Q: The target is a cupin domain-containing protein from Alphaproteobacteria: MSKVNLAQKLALFDSHWDPKVIADYNGNDIMVVKFVGEFPFHKHEETDDFFLILEGEVILDQEGGHSITLGVGELCVIPRGIVHRPRAEHEAKVLLIEPHGIANSGDGNENMAAPKDWI

The starting binder is a nanobody: QVQLQESGGGLVQAGGSLRLSCAVSGSDFRIIFTGWYRQAPGKQREFVASIWSFGVRDYRDSVKGRFTISRDNAKNTVYLQMNSLKPEDTAVYYCNAFVLLLGVSGTPQFYWGQGTQVTVSS

Folding the sequences together gives this model.
Amino acid sequence: MSKVNLAQKLALFDSHWDPKVIADYNGNDIMVVKFVGEFPFHKHEETDDFFLILEGEVILDQEGGHSITLGVGELCVIPRGIVHRPRAEHEAKVLLIEPHGIANSGDGNENMAAPKDWI
Amino acid sequence: QVQLQESGGGLVQAGGSLRLSCAVSGSDFRIIFTGWYRQAPGKQREFVASIWSFGVRDYRDSVKGRFTISRDNAKNTVYLQMNSLKPEDTAVYYCNAFVLLLGVSGTPQFYWGQGTQVTVSS
Repeated sequence: MSKVNLAQKLALFDSHWDPKVIADYNGNDIMVVKFVGEFPFHKHEETDDFFLILEGEVILDQEGGHSITLGVGELCVIPRGIVHRPRAEHEAKVLLIEPHGIANSGDGNENMAAPKDWI
Repeated sequence: QVQLQESGGGLVQAGGSLRLSCAVSGSDFRIIFTGWYRQAPGKQREFVASIWSFGVRDYRDSVKGRFTISRDNAKNTVYLQMNSLKPEDTAVYYCNAFVLLLGVSGTPQFYWGQGTQVTVSS
């Protein structure tokens, strides 16, 4: 078993919108990421989105004008099928939890096509 | 830098079809995500469809079964095949790409096209 220090992991990178895997838990990637600006509106048909705010403030917009503001220590689970976007006026530090995808032979990469960045 | 150019819009009667293209050009890049969005007069821009680099595709509920997003990696072009068009599909359609520039910082960036008009007459 290994301890993970979130602040130390977050200090290893400066990139934004670039999740870094820090642990594997029951078939899920636990990741940290830095947000600033706006991600485009999108949805996930088969997985929920999980956001936990470690530093700063994140606004989660749902298409149609509804928004939730998250500060440090607050989290949100966005159900699958909801068109949404995260945004942050100033750099925010966020923990994400995302299930490992099950490989499918569609027209893109399977879950084995590109390894996620472990730090 | 990366540039996006939409094409394929036009006037079509209800029930007809159009194919939109989004050509992505520039040097040394990798596309992580491409999406199609639309904006009708007096309305906010709304999500239509997307394709991730791993091939996962997602659609706005109102276009499922009528629209198909696809990609030609050799041409760095993403397509939106729009079938069974309805007057409510009338809008300017924009593509967006989330792109990683190779050989620079590891920060992905967003790029928008200028839009292409789709008009569906009844």

Where do they meet?

A: Mainly on the target loop from Phe39 to Glu45, with target His16, Trp17 and Glu63 also involved. The binder uses framework residues as well as all three CDR loops. Numbering is sequential along each chain, not by an antibody scheme. All structures and binding effects here are computed estimates, with no experimental test behind them.

Q: Each design modifies the template, meaning the best binder so far. In CDR2, Phe54 rests against target Ala113 and Ala114. Is F54N predicted to impair recognition?

A: No, predicted recognition improves, and this becomes the template. Asn54 lies against target Ala103 and Ala113. A smaller, polar side chain may suit this spot better than a ring.

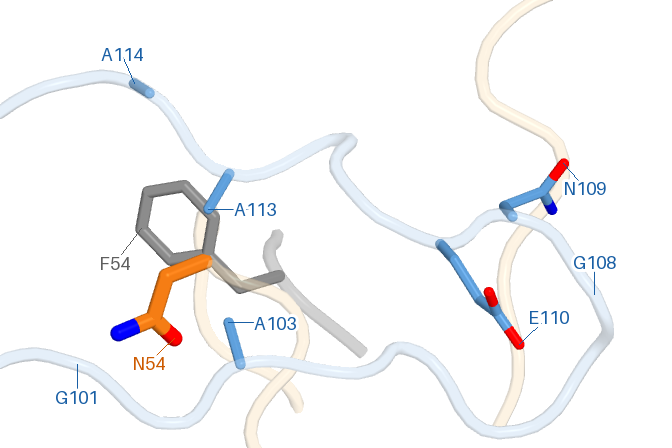
F54N near target Ala103, Ala113 and Ala114, with the old side chain gray, the new one orange and target residues blue. Throughout, dashed lines are the polar contacts of just the one model drawn; a bond that most other predictions lack is treated as absent in the text.

Q: Asn54 has those alanine contacts, Arg57 hydrogen-bonds to the backbone of target Ser105, and CDR3's Pro108 grazes target His16 and Trp17. With N54R/R57G/P108T, is the modeled complex more or less stable?

A: Much less stable, so the template stays. Arg54 only brushes target Glu110, Gly57 makes no lasting contact, and binder Thr107 leaves target His16. Thr108 grazes the same residues as before. Lost CDR2 contacts may be responsible.

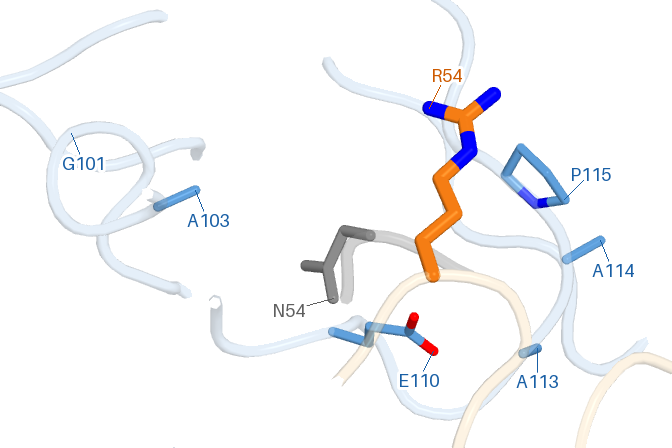
N54R near target Ala103, Glu110 and Ala113.

Q: In CDR1, Arg30 grazes target Ala114 and Phe33 sits on target Pro40 and His42. CDR3's Phe98 meets target Trp17 and Phe39. Summarise the predicted effect of R30Y/F33M/F98E.

A: Greatly reduced binding, with no reliable docking arrangement. Removing two rings and putting a charge against the target's aromatic patch probably costs nonpolar packing.

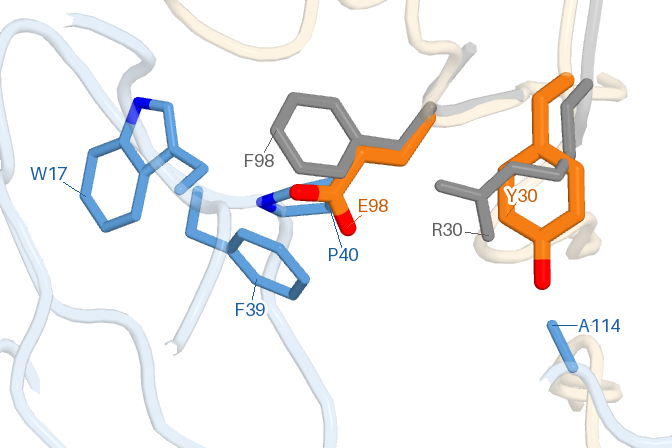
R30Y and F98E overlaid on the template's pose, near target Trp17, Phe39 and Ala114.

Q: In CDR2, Val56 touches target Ala103. Asp58 lies against target Lys43 and His44 and hydrogen-bonds to the target's Glu45 backbone. V56T/D58F would impair predicted recognition. True?

A: True, severely, and the binder's placement becomes uncertain. Phenylalanine's side chain cannot accept that hydrogen bond, a plausible cause, though Thr56 may contribute.

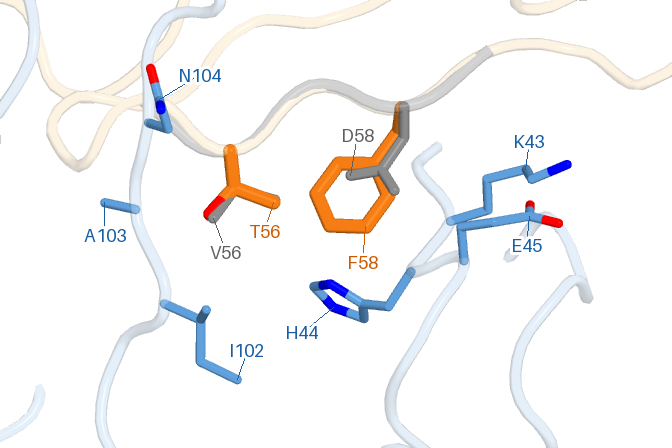
V56T/D58F overlaid on the template's pose, near target Lys43, Glu45 and Ala103.

Q: D58S/F98D/F110L changes that same aspartate, the ring on target Trp17 and Phe39, and CDR3's Phe110, which covers target Glu38, Phe39 and Pro40. Is the predicted complex more or less stable?

A: Far less stable, with no trustworthy pose. Serine may be too short to replace Asp58, and aspartate is a poor partner for aromatic rings. The three effects cannot be separated.

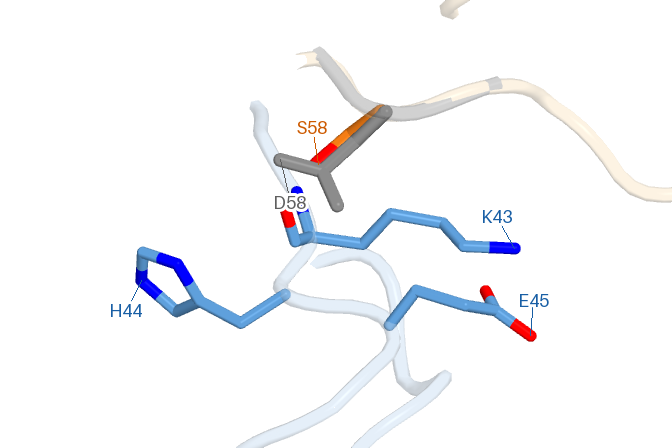
D58S overlaid on the template's pose, beside target Lys43, His44 and Glu45.

Q: CDR2's Ile51 has no regular target contact, while CDR3's Asn96 touches target Pro40. What is the expected binding consequence of I51L/N96K?

A: Sharply reduced binding, without a settled pose. A long, charged lysine may not fit beside that proline, or Leu51 may disturb the binder's own packing.

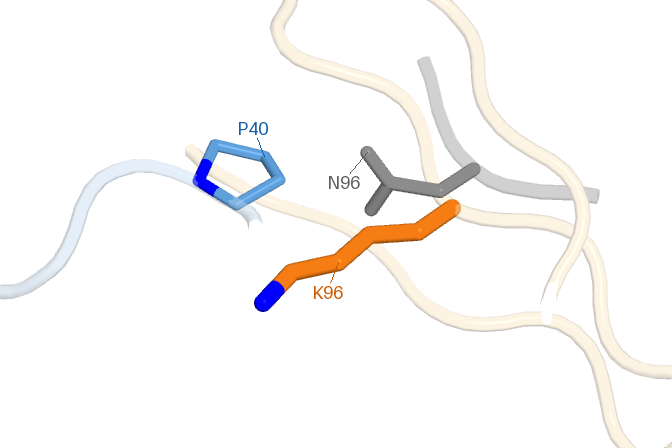
N96K beside target Pro40.

Q: Phe33 sits on target Pro40 and His42, and CDR2's Gly55 skims target Ala103 through Ser105. F33W/G55Y would impair predicted recognition. True?

A: True, by a wide margin. Trp33 keeps Pro40 but loses His42, and binder Phe110 loses target Glu38. Tyr55 reaches target Glu110 and Met112, yet the added bulk may shift the binder off the central loop.

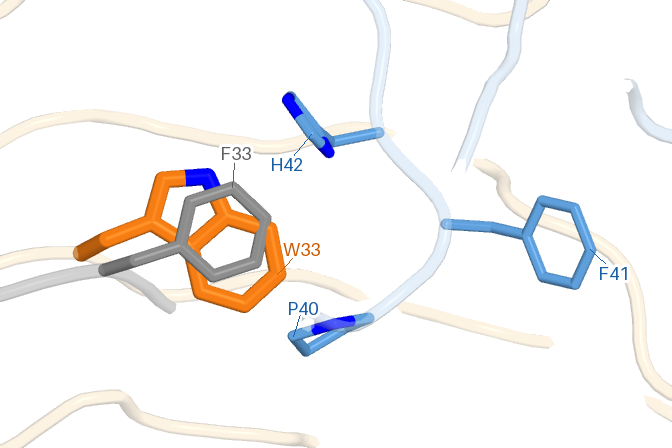
F33W beside target Pro40, Phe41 and His42.

Q: CDR2's Ser53 lightly touches target Met112 through Ala114, and Asp58 holds the target's Glu45 backbone. Would S53H/D58M make the modeled complex more or less stable?

A: Much less stable, and no convincing pose emerges. Methionine lacks the carboxylate, which again points to position 58 without clearing His53.

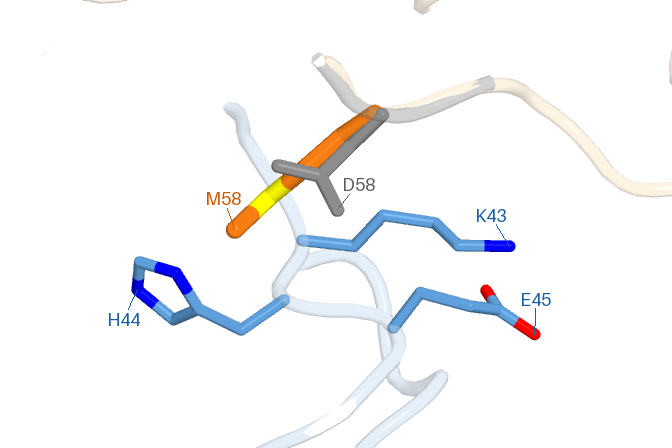
D58M overlaid on the template's pose, beside target Lys43, His44 and Glu45.

Q: V56I/D58R replaces the valine on target Ala103 and the aspartate by target Lys43 through Glu45. Summarise the predicted consequence.

A: Heavily reduced binding, with the docking unresolved. Isoleucine is a mild change. Arginine seems likelier to matter, since it removes a hydrogen-bond acceptor and brings positive charge near target Lys43.

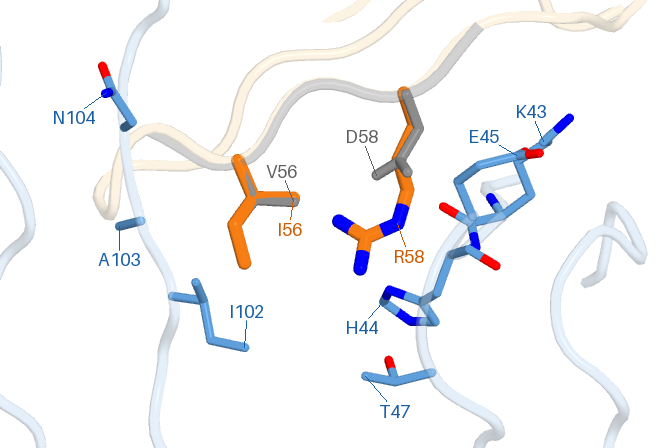
V56I/D58R overlaid on the template's pose, near target Lys43, Glu45 and Ala103.

Q: Next to Asp58, Tyr59 hydrogen-bonds through its backbone to target Lys43, while Phe110 covers target Glu38 through Pro40. D58P/Y59K/F110W would impair predicted recognition. True?

A: True, drastically, and the binder finds no dependable position. Proline removes the carboxylate and could distort the neighboring backbone, though the other substitutions may share the blame.

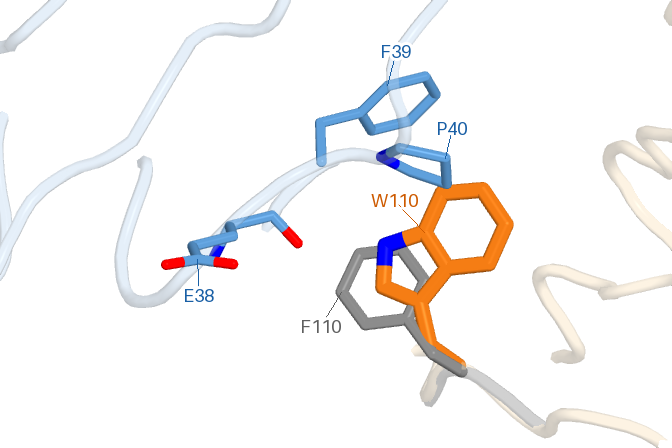
F110W overlaid on the template's pose, beside target Glu38, Phe39 and Pro40.

Q: Asn54 touches target Ala103 and Ala113, and CDR3's Thr107 rests on target His16. With N54D/T107H, is the predicted complex more or less stable?

A: Far less stable. Asp54 retains only Ala113, and His107 lies on target Ser15 instead of His16. Either the new charge or the larger ring could be at fault.

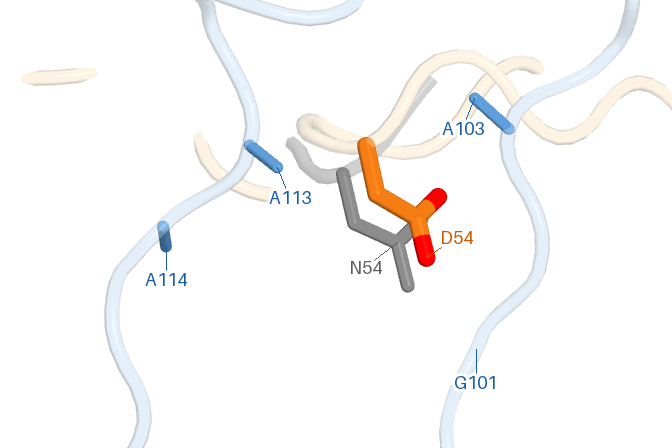
N54D near target Ala103, Ala113 and Ala114.

Q: N54D/G55D/T107S changes those same two residues, plus the glycine skimming target Ala103 through Ser105. What is the expected effect on binding?

A: Essentially unaltered binding, and the template is kept. Asp54 again touches Ala113, Asp55 grazes target Asn111, and Ser107 rests on target His16 and hydrogen-bonds to its backbone. Asp54 is tolerable here, which makes His107 the likelier problem in the previous design.

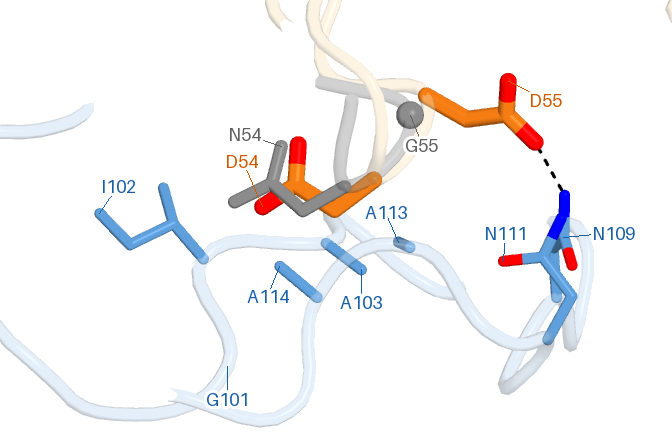
N54D and G55D near target Ala103, Asn111 and Ala113.

Q: F33H/N54L/G55L alters the ring on target Pro40 and His42 and the two CDR2 residues near target Ala103. Is it predicted to impair recognition?

A: Yes, greatly, leaving no credible pose. Histidine is more polar than phenylalanine and may pack less well, while two leucines could crowd the CDR2 turn.

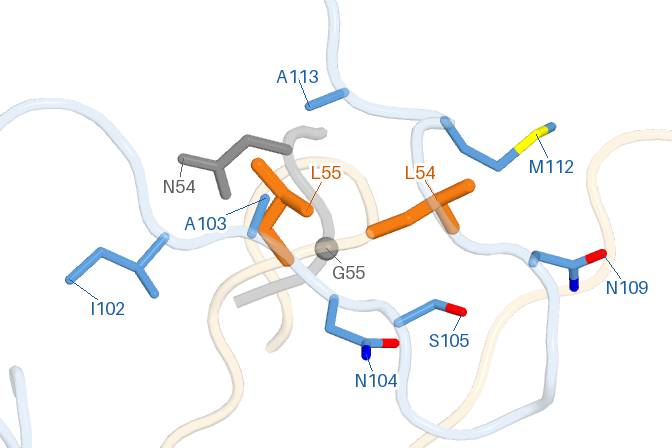
N54L and G55L overlaid on the template's pose, near target Ala103, Ser105 and Ala113.

Q: Phe33 and Phe110 both touch target Pro40. If F33N/F110L goes in, is the modeled complex more or less stable?

A: Much less stable, with no well-defined placement. Asparagine probably cannot replace the ring's packing on target Pro40 and His42, though Leu110's share is unknown.

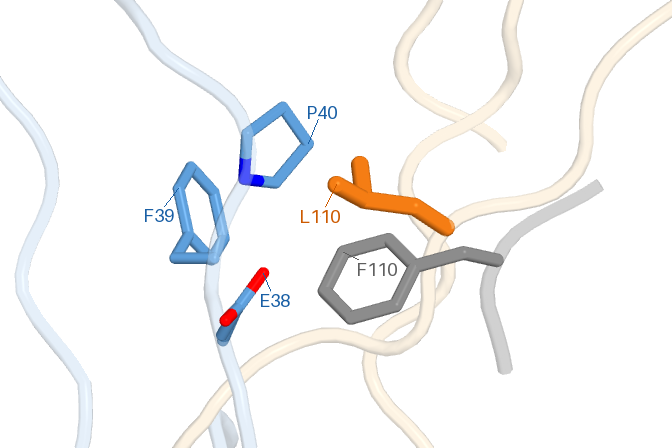
F110L overlaid on the template's pose, beside target Glu38, Phe39 and Pro40.

Q: Arg57 bonds to the target's Ser105 backbone, and Phe110 covers target Glu38 through Pro40. Summarise the prediction for R57F/F110Y.

A: Binding is about unaltered, so neither is adopted. Phe57 lies on target Asn104 and bonds to it through its own backbone. Tyr110 hydrogen-bonds to target Glu38 but leaves Phe39. Binder Phe98, Gly106 and Pro108 gain contacts with target Pro40, His16 and Trp17, respectively. Gains and losses may cancel.

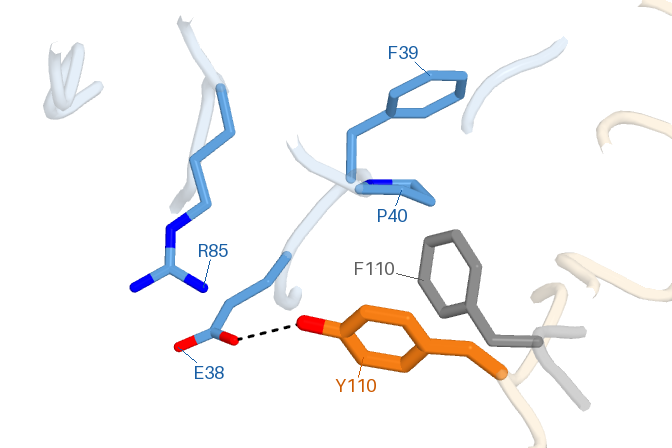
F110Y beside target Glu38, Phe39 and Pro40.

Q: Ser53 grazes target Met112 through Ala114. In CDR3, Leu100 has no lasting contact and Gly106 skims target Ser15 and Asp18. S53R/L100R/G106E would impair predicted recognition. True?

A: Not true. Predicted recognition improves, making this the template. Arg100 hydrogen-bonds to the target's His16 backbone, while Glu106 lies on target Asp14 and Ser15 and pairs backbone to backbone with His16. Arg53 makes no steady contact.

Elsewhere, binder Phe33 gains target Phe39, Phe98 gains target Pro40, and Arg57 forms a salt bridge with target Asp107, although Thr107 leaves target His16. Firmer anchoring of CDR3 is a plausible reason, but no substitution is isolated.

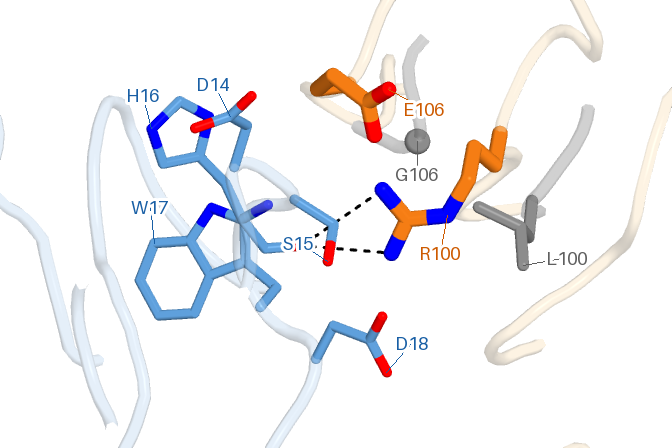
L100R and G106E beside the target loop from Asp14 to Asp18.

Q: Phe33 now touches target Phe39, Pro40 and His42, and Phe110 still covers target Glu38 through Pro40. With F33D/F110M, is the predicted complex more or less stable?

A: Far less stable, and the pose is no longer reliable. A carboxylate on this largely nonpolar patch would probably be costly to bury.

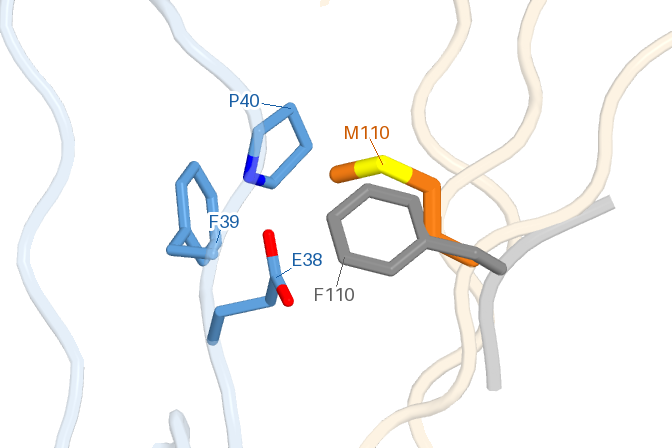
F110M overlaid on the template's pose, beside target Glu38, Phe39 and Pro40.

Q: Asn96 now only grazes target Pro40, while Phe110 keeps its contacts with target Glu38 through Pro40. Summarise the predicted consequence of N96G/F110G.

A: Enhanced binding, so this becomes the template. Neither glycine contacts the target consistently. Binder Thr107 returns to target His16, and Lys64 comes near the like-charged target Lys43. These contacts do not clearly explain the gain, though CDR3 may settle more freely. Phe110's ring proves dispensable here, shifting suspicion toward the substitutions that accompanied its earlier replacements.

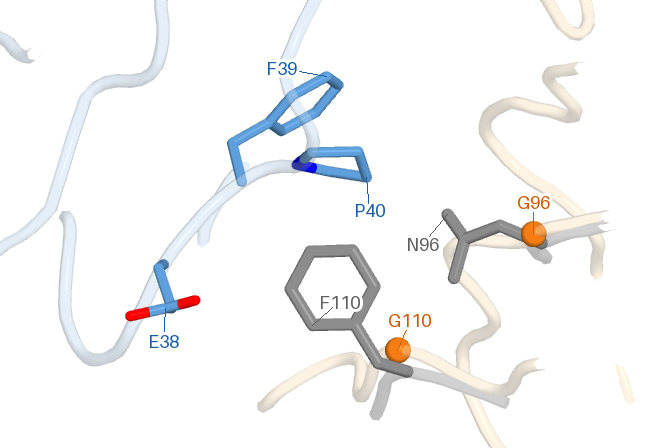
N96G and F110G beside target Glu38, Phe39 and Pro40.

Q: Which design is best overall?

A: This last one, carrying S53R/F54N/N96G/L100R/G106E/F110G. It is predicted to bind far better than the starting nanobody, with a confidently modeled interface.

Its sequence is: QVQLQESGGGLVQAGGSLRLSCAVSGSDFRIIFTGWYRQAPGKQREFVASIWRNGVRDYRDSVKGRFTISRDNAKNTVYLQMNSLKPEDTAVYYCGAFVRLLGVSETPQGYWGQGTQVTVSS

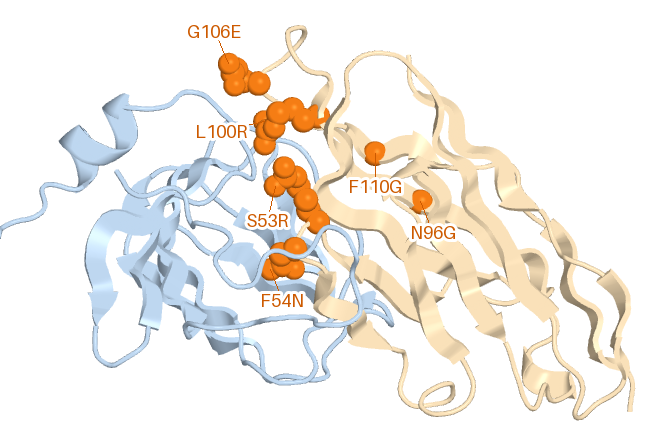
The whole final complex, with the target pale blue, the binder pale orange and side chains that differ from the start as orange spheres.

Q: What does this target want from a binder?

A: The predictions favor aromatic packing along the target's Phe39 to His44 stretch, supplied by binder Phe33, Tyr37, Phe47, Trp52 and Phe98. They also favor Asp58, which bonds to the target's Glu45 backbone. Every design replacing Phe33, Asp58 or Phe98 fares far worse, although each carries other substitutions too. Binder Arg60, Asp61 and Lys64 form salt bridges with target Glu63, Lys43 and Glu45, respectively, but are never varied.

Around target His16, the predictions favor hydrogen bonds from Arg100, the Glu106 backbone and a small hydroxyl side chain at 107. Binder position 54 does better with asparagine than phenylalanine, and 96 and 110 do well as a pair of glycines. The changes to avoid appear to be acids at 33 or 98, loss of the carboxylate at 58, and extra bulk at 33, 96 or 107.